Side-chain substitutions in a nanobody against a GIY-YIG nuclease family protein

The target was a bacterial GIY-YIG nuclease family protein, possibly a single domain of it, with this sequence: MKRAWVYILKCSDGTYYTGSTTNIDLRIKEHQLGEGAEWTKKRLPIEVLFTQEMPDEDSAYLAEQKVKKWSGAKKEVLIASDWDLLQYLAKKLAFRMKK

The starting nanobody, numbered sequentially along its chain, was: QVQLVESGGGLVQAGGSLRLSCAASGSISDINTMGWYRQAPGKQRELVAAINVLGATKYADSVKGRFTISRDNAKNTVYLQMNSLKPGDTAVYYCNLLSRNVRGRDEYWGQGTQVTVSS

Predicted structure:
Amino acid sequence: MKRAWVYILKCSDGTYYTGSTTNIDLRIKEHQLGEGAEWTKKRLPIEVLFTQEMPDEDSAYLAEQKVKKWSGAKKEVLIASDWDLLQYLAKKLAFRMKK
Amino acid sequence: QVQLVESGGGLVQAGGSLRLSCAASGSISDINTMGWYRQAPGKQRELVAAINVLGATKYADSVKGRFTISRDNAKNTVYLQMNSLKPGDTAVYYCNLLSRNVRGRDEYWGQGTQVTVSS
Repeated sequence: MKRAWVYILKCSDGTYYTGSTTNIDLRIKEHQLGEGAEWTKKRLPIEVLFTQEMPDEDSAYLAEQKVKKWSGAKKEVLIASDWDLLQYLAKKLAFRMKK
Repeated sequence: QVQLVESGGGLVQAGGSLRLSCAASGSISDINTMGWYRQAPGKQRELVAAINVLGATKYADSVKGRFTISRDNAKNTVYLQMNSLKPGDTAVYYCNLLSRNVRGRDEYWGQGTQVTVSS
């Protein structure tokens, strides 16, 4: 199974670019060097706001199609989400039980 | 206000399967993550699996390849298909919803459902 990501960039004009890729590090470098998409090439520098690994290429593509239609405000809520905090929630109940 | 109702727990022999369900009702934001945590007696609660509205998934190493998380966004319901169950999977399983909005994060927990795997 090939690894895949959906991502959101902020362009220099304040617009968002949503994409998907099977190599996130390479794709971000391409965008930063002006070798990515026509949209981002004309709007450098770009800022990487969000990356999310997906189970497969099809799911990454579907996520891209879904997210690119969202308002900027909704994208910003997604960007602020705390995927990495899930393990913290696992520890909360055990801490209370020890007291 | 969000309520989470778990179902599908029970007693099963080793090697068997169970499917857990958790239905969320109430005022649920469009950006959320649903998941399952478990706690066995004398152990810390651990993440079992999680899925967000984009379909991104995360699994504990101990359940990879045996458990599958899925969700129905229209019903705000998350499922955990548990195959090839082992006695070490015995625990109370808790449904969790992490809701995100512009002002912060809300978290909600179900009451838990017992899963017991006999050898």

All structures and outcomes described here were predicted by computer, and none was checked by experiment.

In the first step, the binder's CDR2 substitution Ala56 to Asp was predicted to be very harmful. The alanine had rested against target Gln52, Met54 and Trp83, and with aspartate no reliable complex could be modelled. A larger, charged group probably fitted poorly where a methyl had met this partly nonpolar surface. The starting sequence remained the working design.

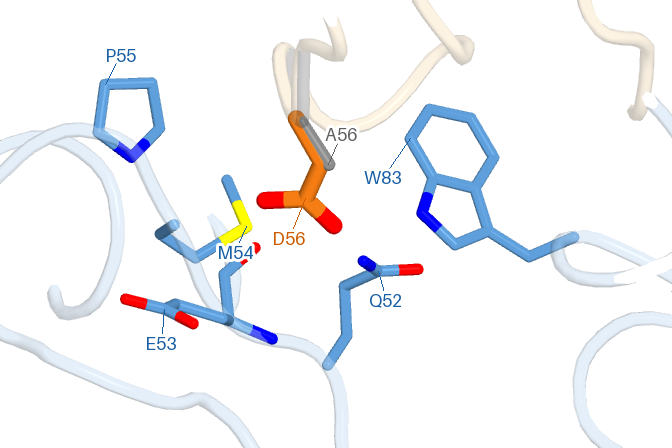
Ala56 to Asp, overlaid on the earlier pose, with the old side chain in gray, the new one in orange and target residues including Gln52, Met54 and Trp83 in blue. Throughout, dashed lines are the polar contacts of just the one model drawn; the description keeps to bonds found in a majority of the models.

The second step, Leu54 to Trp in the same loop, was also predicted to do severe harm. Leucine had occupied a hydrophobic pocket formed by target Met54, Ala63, Val67, Trp70 and Leu78. Tryptophan is hydrophobic too, yet the variant could not be placed with confidence, suggesting that its rigid double ring was too bulky.

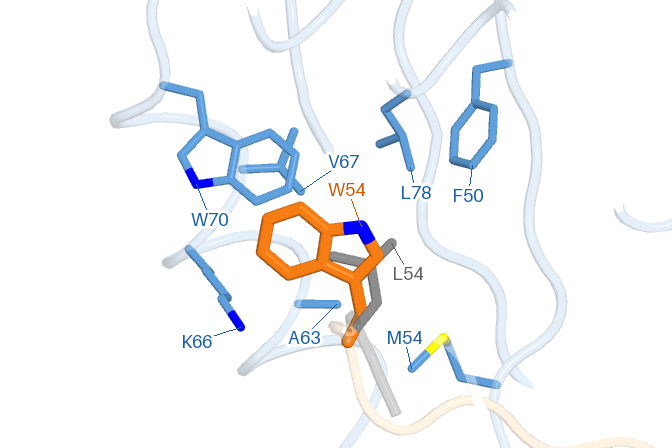
Leu54 to Trp, overlaid on the earlier pose among target Met54, Ala63, Val67, Trp70 and Leu78.

Next came Asp30 to Leu, Asn52 to Asp and Arg105 to Gly, one in each CDR, and the set was predicted to be very harmful. Binder Asp30 had formed a salt bridge with target Lys74, and binder Asn52 a hydrogen bond with target Gln52, while the arginine had only grazed target Asp82. No convincing pose emerged. Disturbing two polar links was a plausible cause, but no single substitution could be blamed.

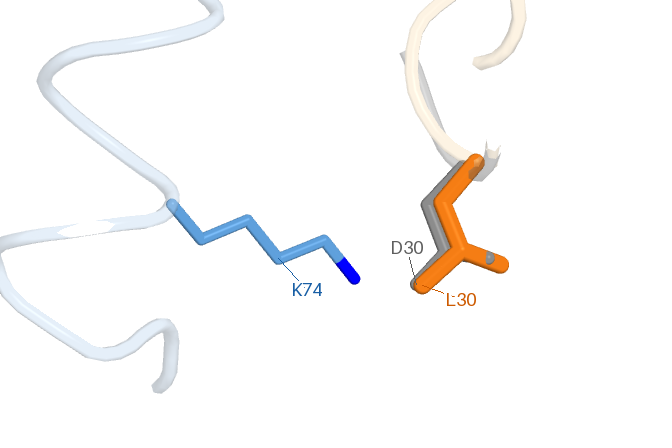
Asp30 to Leu, overlaid on the earlier pose beside target Lys74.

The fourth step combined Ala50 to Ser and Thr57 to Gly in CDR2 with Arg100 to Phe in CDR3, and was predicted to be helpful. The two CDR2 residues had scarcely reached the target, and their replacements made no consistent contact. The arginine had lain against target Val77 and Ser81, hydrogen-bonded to the backbone of Ala80 and paired with Asp82. Phenylalanine gave up those polar links and settled against target Ser81 and Asp84.

The whole binder also shifted. Its Leu98 now met target Tyr88, and its Arg105 packed against target Asp84 with a salt bridge. In exchange, binder Thr33 and Asn52 left target Trp83, and binder Tyr37 left target Ala90. The benefit may have come from this new seating, though the three substitutions could not be credited separately. All were carried into the working design.

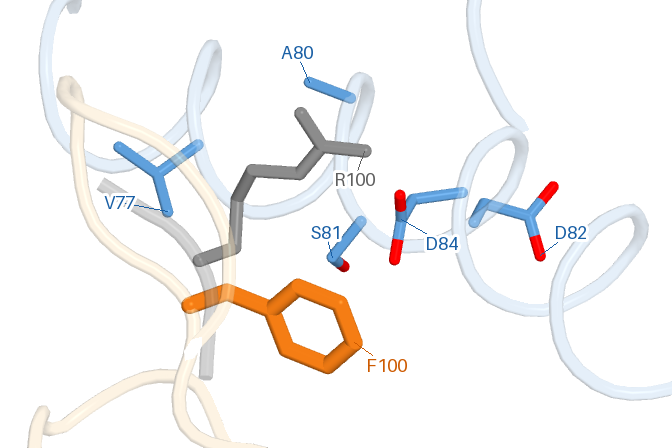
Arg100 to Phe, with target Val77, Ala80, Ser81, Asp82 and Asp84.

Leu54 to Lys, made with Asn96 to Lys and Arg105 to Val in CDR3, was predicted to be highly harmful. The leucine's pocket now included target Phe50, the asparagine had hydrogen-bonded to target Tyr88, and the arginine had engaged target Asp84 and Tyr88. The variant had no dependable pose, perhaps because it brought charge to a nonpolar pocket while disrupting polar links in CDR3.

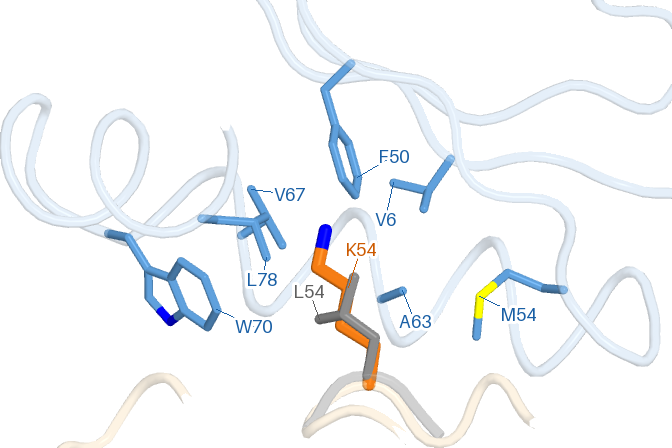
Leu54 to Lys, overlaid on the earlier pose among target Phe50, Met54, Ala63, Val67 and Trp70.

For Leu54 to Arg, Ala56 to Pro and Phe100 to Ile, the prediction was again one of severe harm. The old residues had touched the target's pocket, its Gln52, and its Ser81 and Asp84, respectively, and no trustworthy complex was found without them. Buried charge, a loop constrained by proline and loss of the aromatic ring could each have contributed.

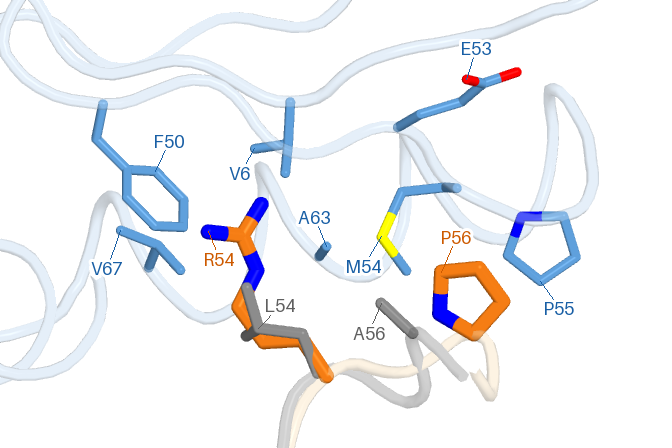
Leu54 to Arg and Ala56 to Pro, overlaid on the earlier pose near target Phe50, Met54, Pro55, Ala63 and Val67.

The seventh step made Asp30 to Ser, Leu54 to Val and Asn101 to Arg, which together were predicted to be very harmful. Serine lost the salt bridge to target Lys74, and the shorter valine only brushed the pocket walls. Binder position 101, in CDR3, hardly touched target Val77 with either side chain, so the first two substitutions seemed the likelier causes.

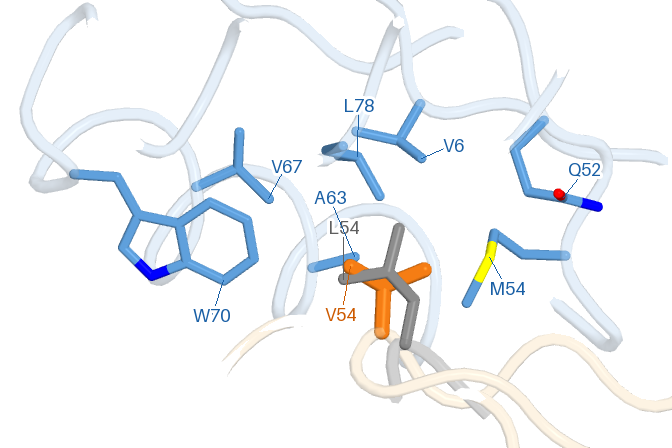
Leu54 to Val, with target Gln52, Met54, Ala63, Val67 and Trp70.

Asp30 to Glu, Lys58 to Phe and Arg105 to Asn were predicted to be harmful as a group. Glutamate preserved the salt bridge to target Lys74. In CDR2, the lysine had only skimmed target Leu89, and phenylalanine found no steady partner. Asparagine hydrogen-bonded to target Asp84 but lacked the arginine's salt bridge and its packing on target Asp84 and Tyr88. That loss may have outweighed a new contact between binder Leu54 and target Leu78.

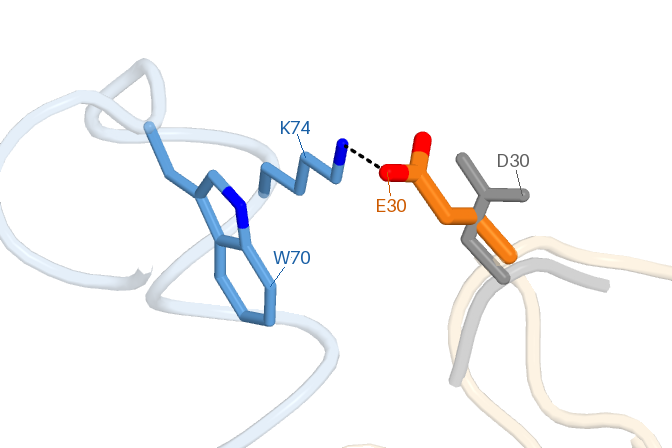
Asp30 to Glu, with target Trp70 and Lys74.

On its own, Leu98 to Gly in CDR3 was predicted to be very harmful. Removing the side chain ended its contact with target Tyr88, and the pose moved. Binder Arg105 lost its hold on target Asp84, and binder Glu107 stopped packing against the tyrosine. The leucine therefore appeared to support neighbouring contacts in a way that flexible glycine could not.

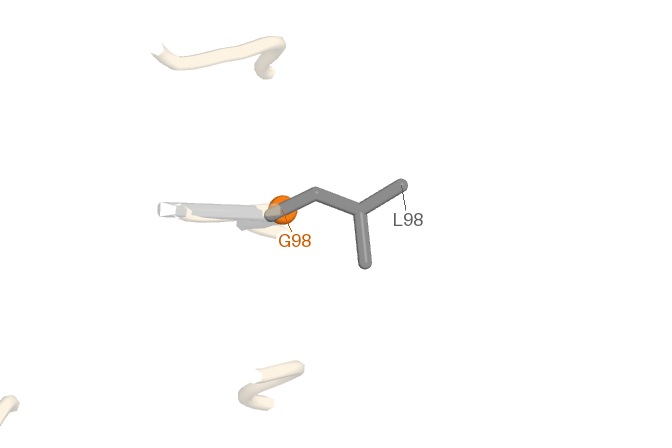
Leu98 to Gly, with the earlier binder overlaid on the new pose and no target residue near enough to draw.

The tenth step changed Asn96 to Met, with severe harm predicted. Methionine could not replace the amide's hydrogen bond to target Tyr88 and made only a glancing contact with target Leu86. As the binder shifted, its Thr33 and Tyr37 gained hydrogen bonds to target Asp82 and the backbone of Leu86, but its Asp30, Ile31 and Leu54 each lost some packing. The small polar residue seemed to help keep the whole interface aligned.

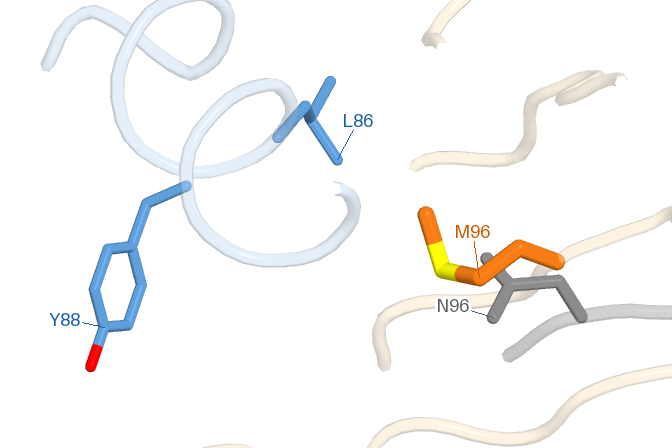
Asn96 to Met, with target Leu86 and Tyr88.

Asn52 to His, Arg105 to Gln and Glu107 to Val were jointly predicted to be very harmful. The original residues had supplied, in turn, a hydrogen bond to target Gln52, a salt bridge to target Asp84 and a hydrogen bond to target Tyr88. With all three altered, no credible pose remained, and their separate costs were unknown.

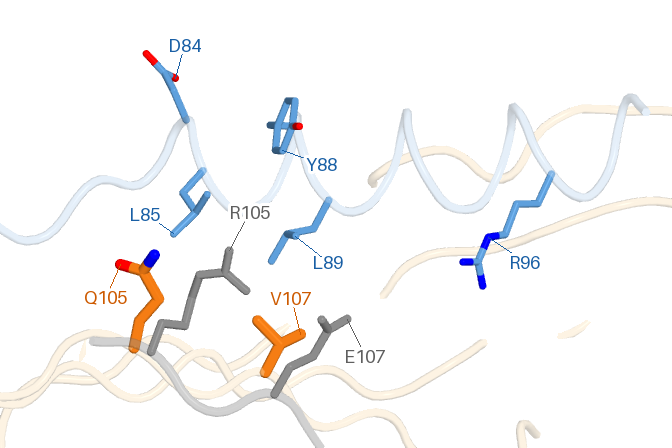
Arg105 to Gln and Glu107 to Val, with target Asp84, Leu85, Tyr88, Leu89 and Arg96.

In the twelfth step, Ala56 to Arg was predicted to be highly harmful. Arginine kept the alanine's contact with target Gln52 and added a hydrogen bond to the backbone of target Thr51 and a salt bridge to target Asp82. Nearby binder Leu54 gained a backbone hydrogen bond but came away from target Met54 and Ala63. The new polar links apparently could not pay for a poorly filled pocket. Together with the aspartate result, this argued for a small residue here.

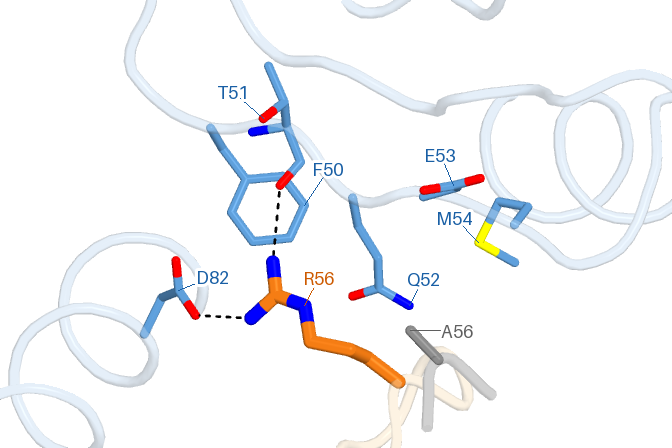
Ala56 to Arg, with target Thr51, Gln52, Met54 and Asp82.

Thr33 to Arg in CDR1, Val53 to Phe in CDR2 and Glu107 to Ser in CDR3 came next and were predicted to be very harmful. The threonine had leaned on target Leu85, the valine had just reached target Trp70, and the glutamate had engaged target Tyr88. The variant could not be positioned reliably, possibly because added bulk compounded the loss of the glutamate's contacts.

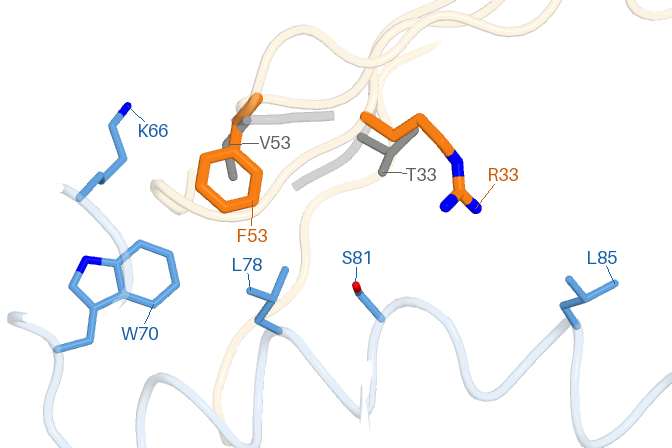
Val53 to Phe and Thr33 to Arg, with target Lys66, Trp70, Leu78, Ser81 and Leu85.

The fourteenth step, Leu54 to Ile with Phe100 to Val and Asn101 to Tyr, was predicted to do great harm. Isoleucine retained only target Phe50 and Trp70 in the pocket, valine kept target Ser81 but lost Asp84, and tyrosine made no lasting contact. The pose shifted, breaking binder Asn52's hydrogen bond to target Gln52 and parting binder Leu98 from target Tyr88. Poorer packing at two sites offered a likely explanation.

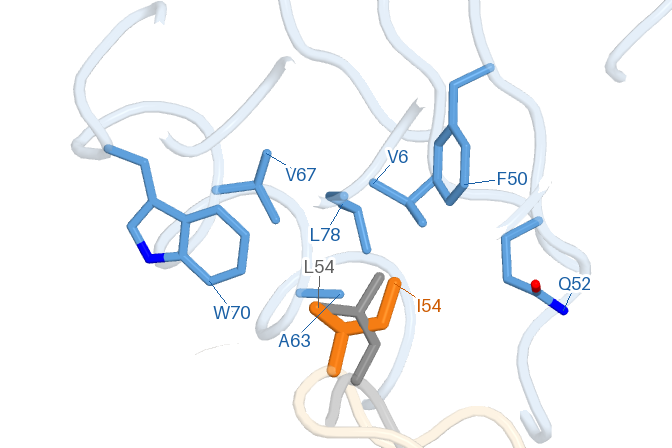
Leu54 to Ile, with target Phe50, Gln52, Ala63, Val67 and Trp70.

Leu54 to Val was then tried alone and was predicted to be very harmful. Valine still met target Met54 and Ala63 but no longer packed against Phe50, Val67 or Trp70. This isolated the position and showed that hydrophobicity was not enough: a side chain one carbon shorter, branching nearer the backbone, apparently could not span the pocket.

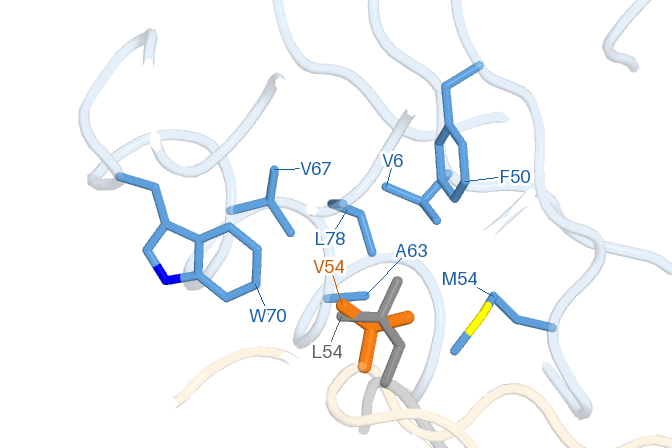
Leu54 to Val, with target Phe50, Met54, Ala63, Val67 and Trp70.

Changing Thr33 to Ile was predicted to be harmful. The larger, nonpolar side chain exchanged target Leu85 for Trp83, while binder Leu98 and Glu107 lost their contacts with target Tyr88. The cost of this CDR1 substitution thus seemed to fall mainly on CDR3.

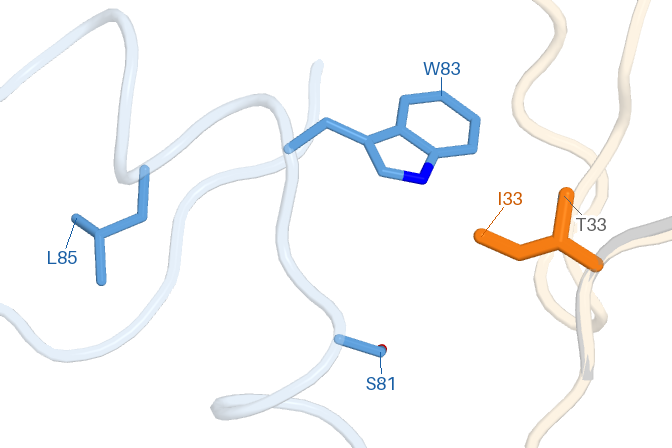
Thr33 to Ile, with target Ser81, Trp83 and Leu85.

Also in CDR1, Ile31 to Leu was predicted to be severely harmful. Isoleucine had nestled among target Trp70, Lys74, Val77 and Leu78, whereas leucine yielded no well-defined complex. Because the two are isomers, the position of the branch probably mattered, either for the fit or for the loop's shape.

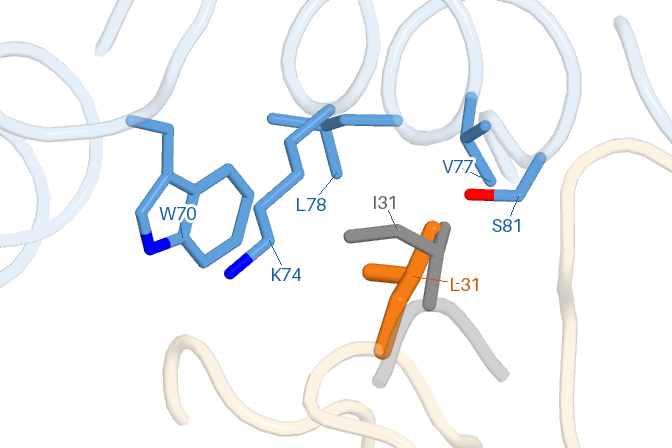
Ile31 to Leu, with target Trp70, Lys74, Val77 and Leu78.

In the eighteenth step, Arg105 to His was predicted to be helpful. Histidine gave up the salt bridge to target Asp84 but hydrogen-bonded to that residue through both side chain and backbone, while still packing against it and target Tyr88. Binder Glu107 gained a salt bridge to target Lys92, and binder Leu54 reached target Leu78. The compact polar ring may have let the loop sit more snugly, and it joined the working design.

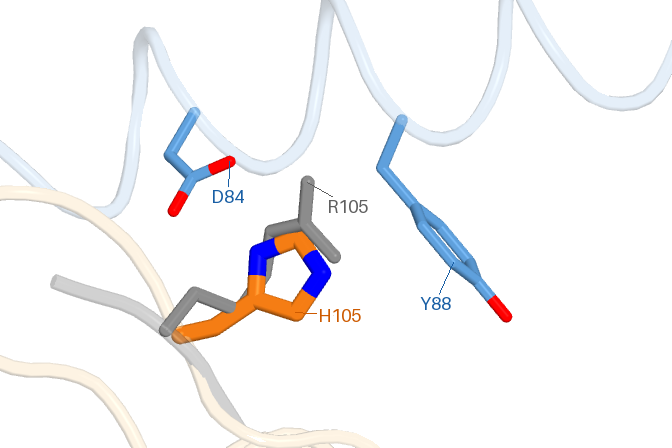
Arg105 to His, with target Asp84 and Tyr88.

On that background, Phe100 to Trp was predicted to be very harmful. The larger ring kept target Ser81 and Asp84 and added Leu85, but binder Val102 lost target Val77, and binder His105 no longer packed on target Asp84. Tryptophan seemed to gain its extra contact by displacing its neighbours, and phenylalanine was retained.

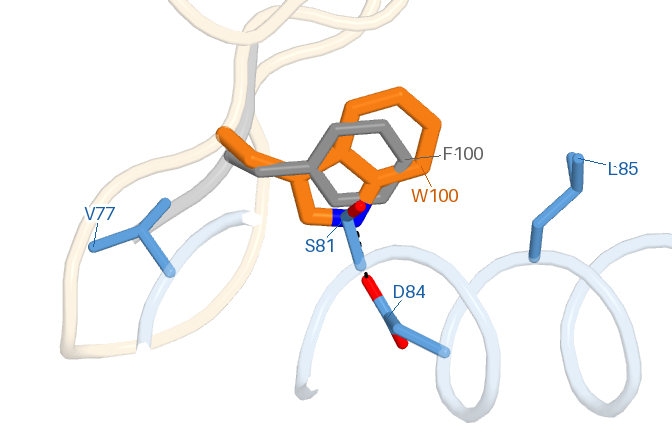
Phe100 to Trp, with target Val77, Ser81, Asp84 and Leu85.

The best design overall carried Ala50 to Ser, Thr57 to Gly, Arg100 to Phe and Arg105 to His. It was predicted to be far better than the start, with a confidently modelled interface. Its sequence was: QVQLVESGGGLVQAGGSLRLSCAASGSISDINTMGWYRQAPGKQRELVASINVLGAGKYADSVKGRFTISRDNAKNTVYLQMNSLKPGDTAVYYCNLLSFNVRGHDEYWGQGTQVTVSS

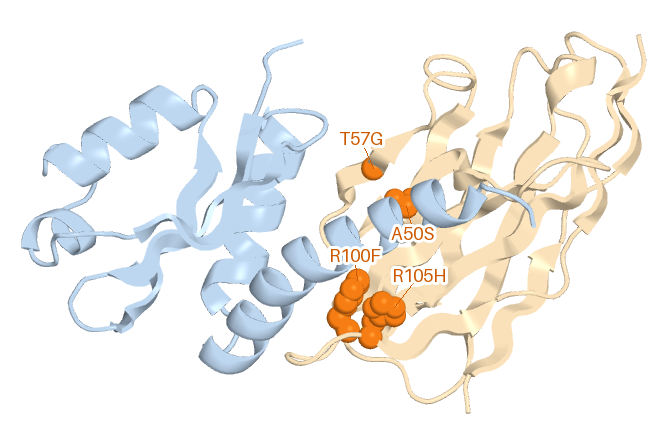
The whole final complex, with the target in pale blue, the binder in pale orange and side chains that differ from the start as orange spheres.

Against this target, the predictions favored two closely fitted hydrophobic anchors: binder Leu54 in the pocket of target Phe50, Met54, Ala63, Val67, Trp70 and Leu78, and binder Ile31 on the adjoining patch. Around them, the favored binder had an acidic residue at 30 for target Lys74, an amide at 52 for target Gln52, threonine at 33 against target Leu85 and a small alanine at 56.

In CDR3, the predictions favored surrounding target Tyr88 with hydrogen bonds from binder Asn96 and Glu107 and packing from binder Leu98. They also favored binder Phe100 against target Ser81 and Asp84, with binder His105 as a compact hydrogen-bonding partner for that aspartate. They argued against changing the size or branching of the anchors, bringing charge into or beside the pocket, removing the side chain at binder position 98 and enlarging the ring at 100. Extra contacts at one position were repeatedly a poor trade when established ones were lost elsewhere.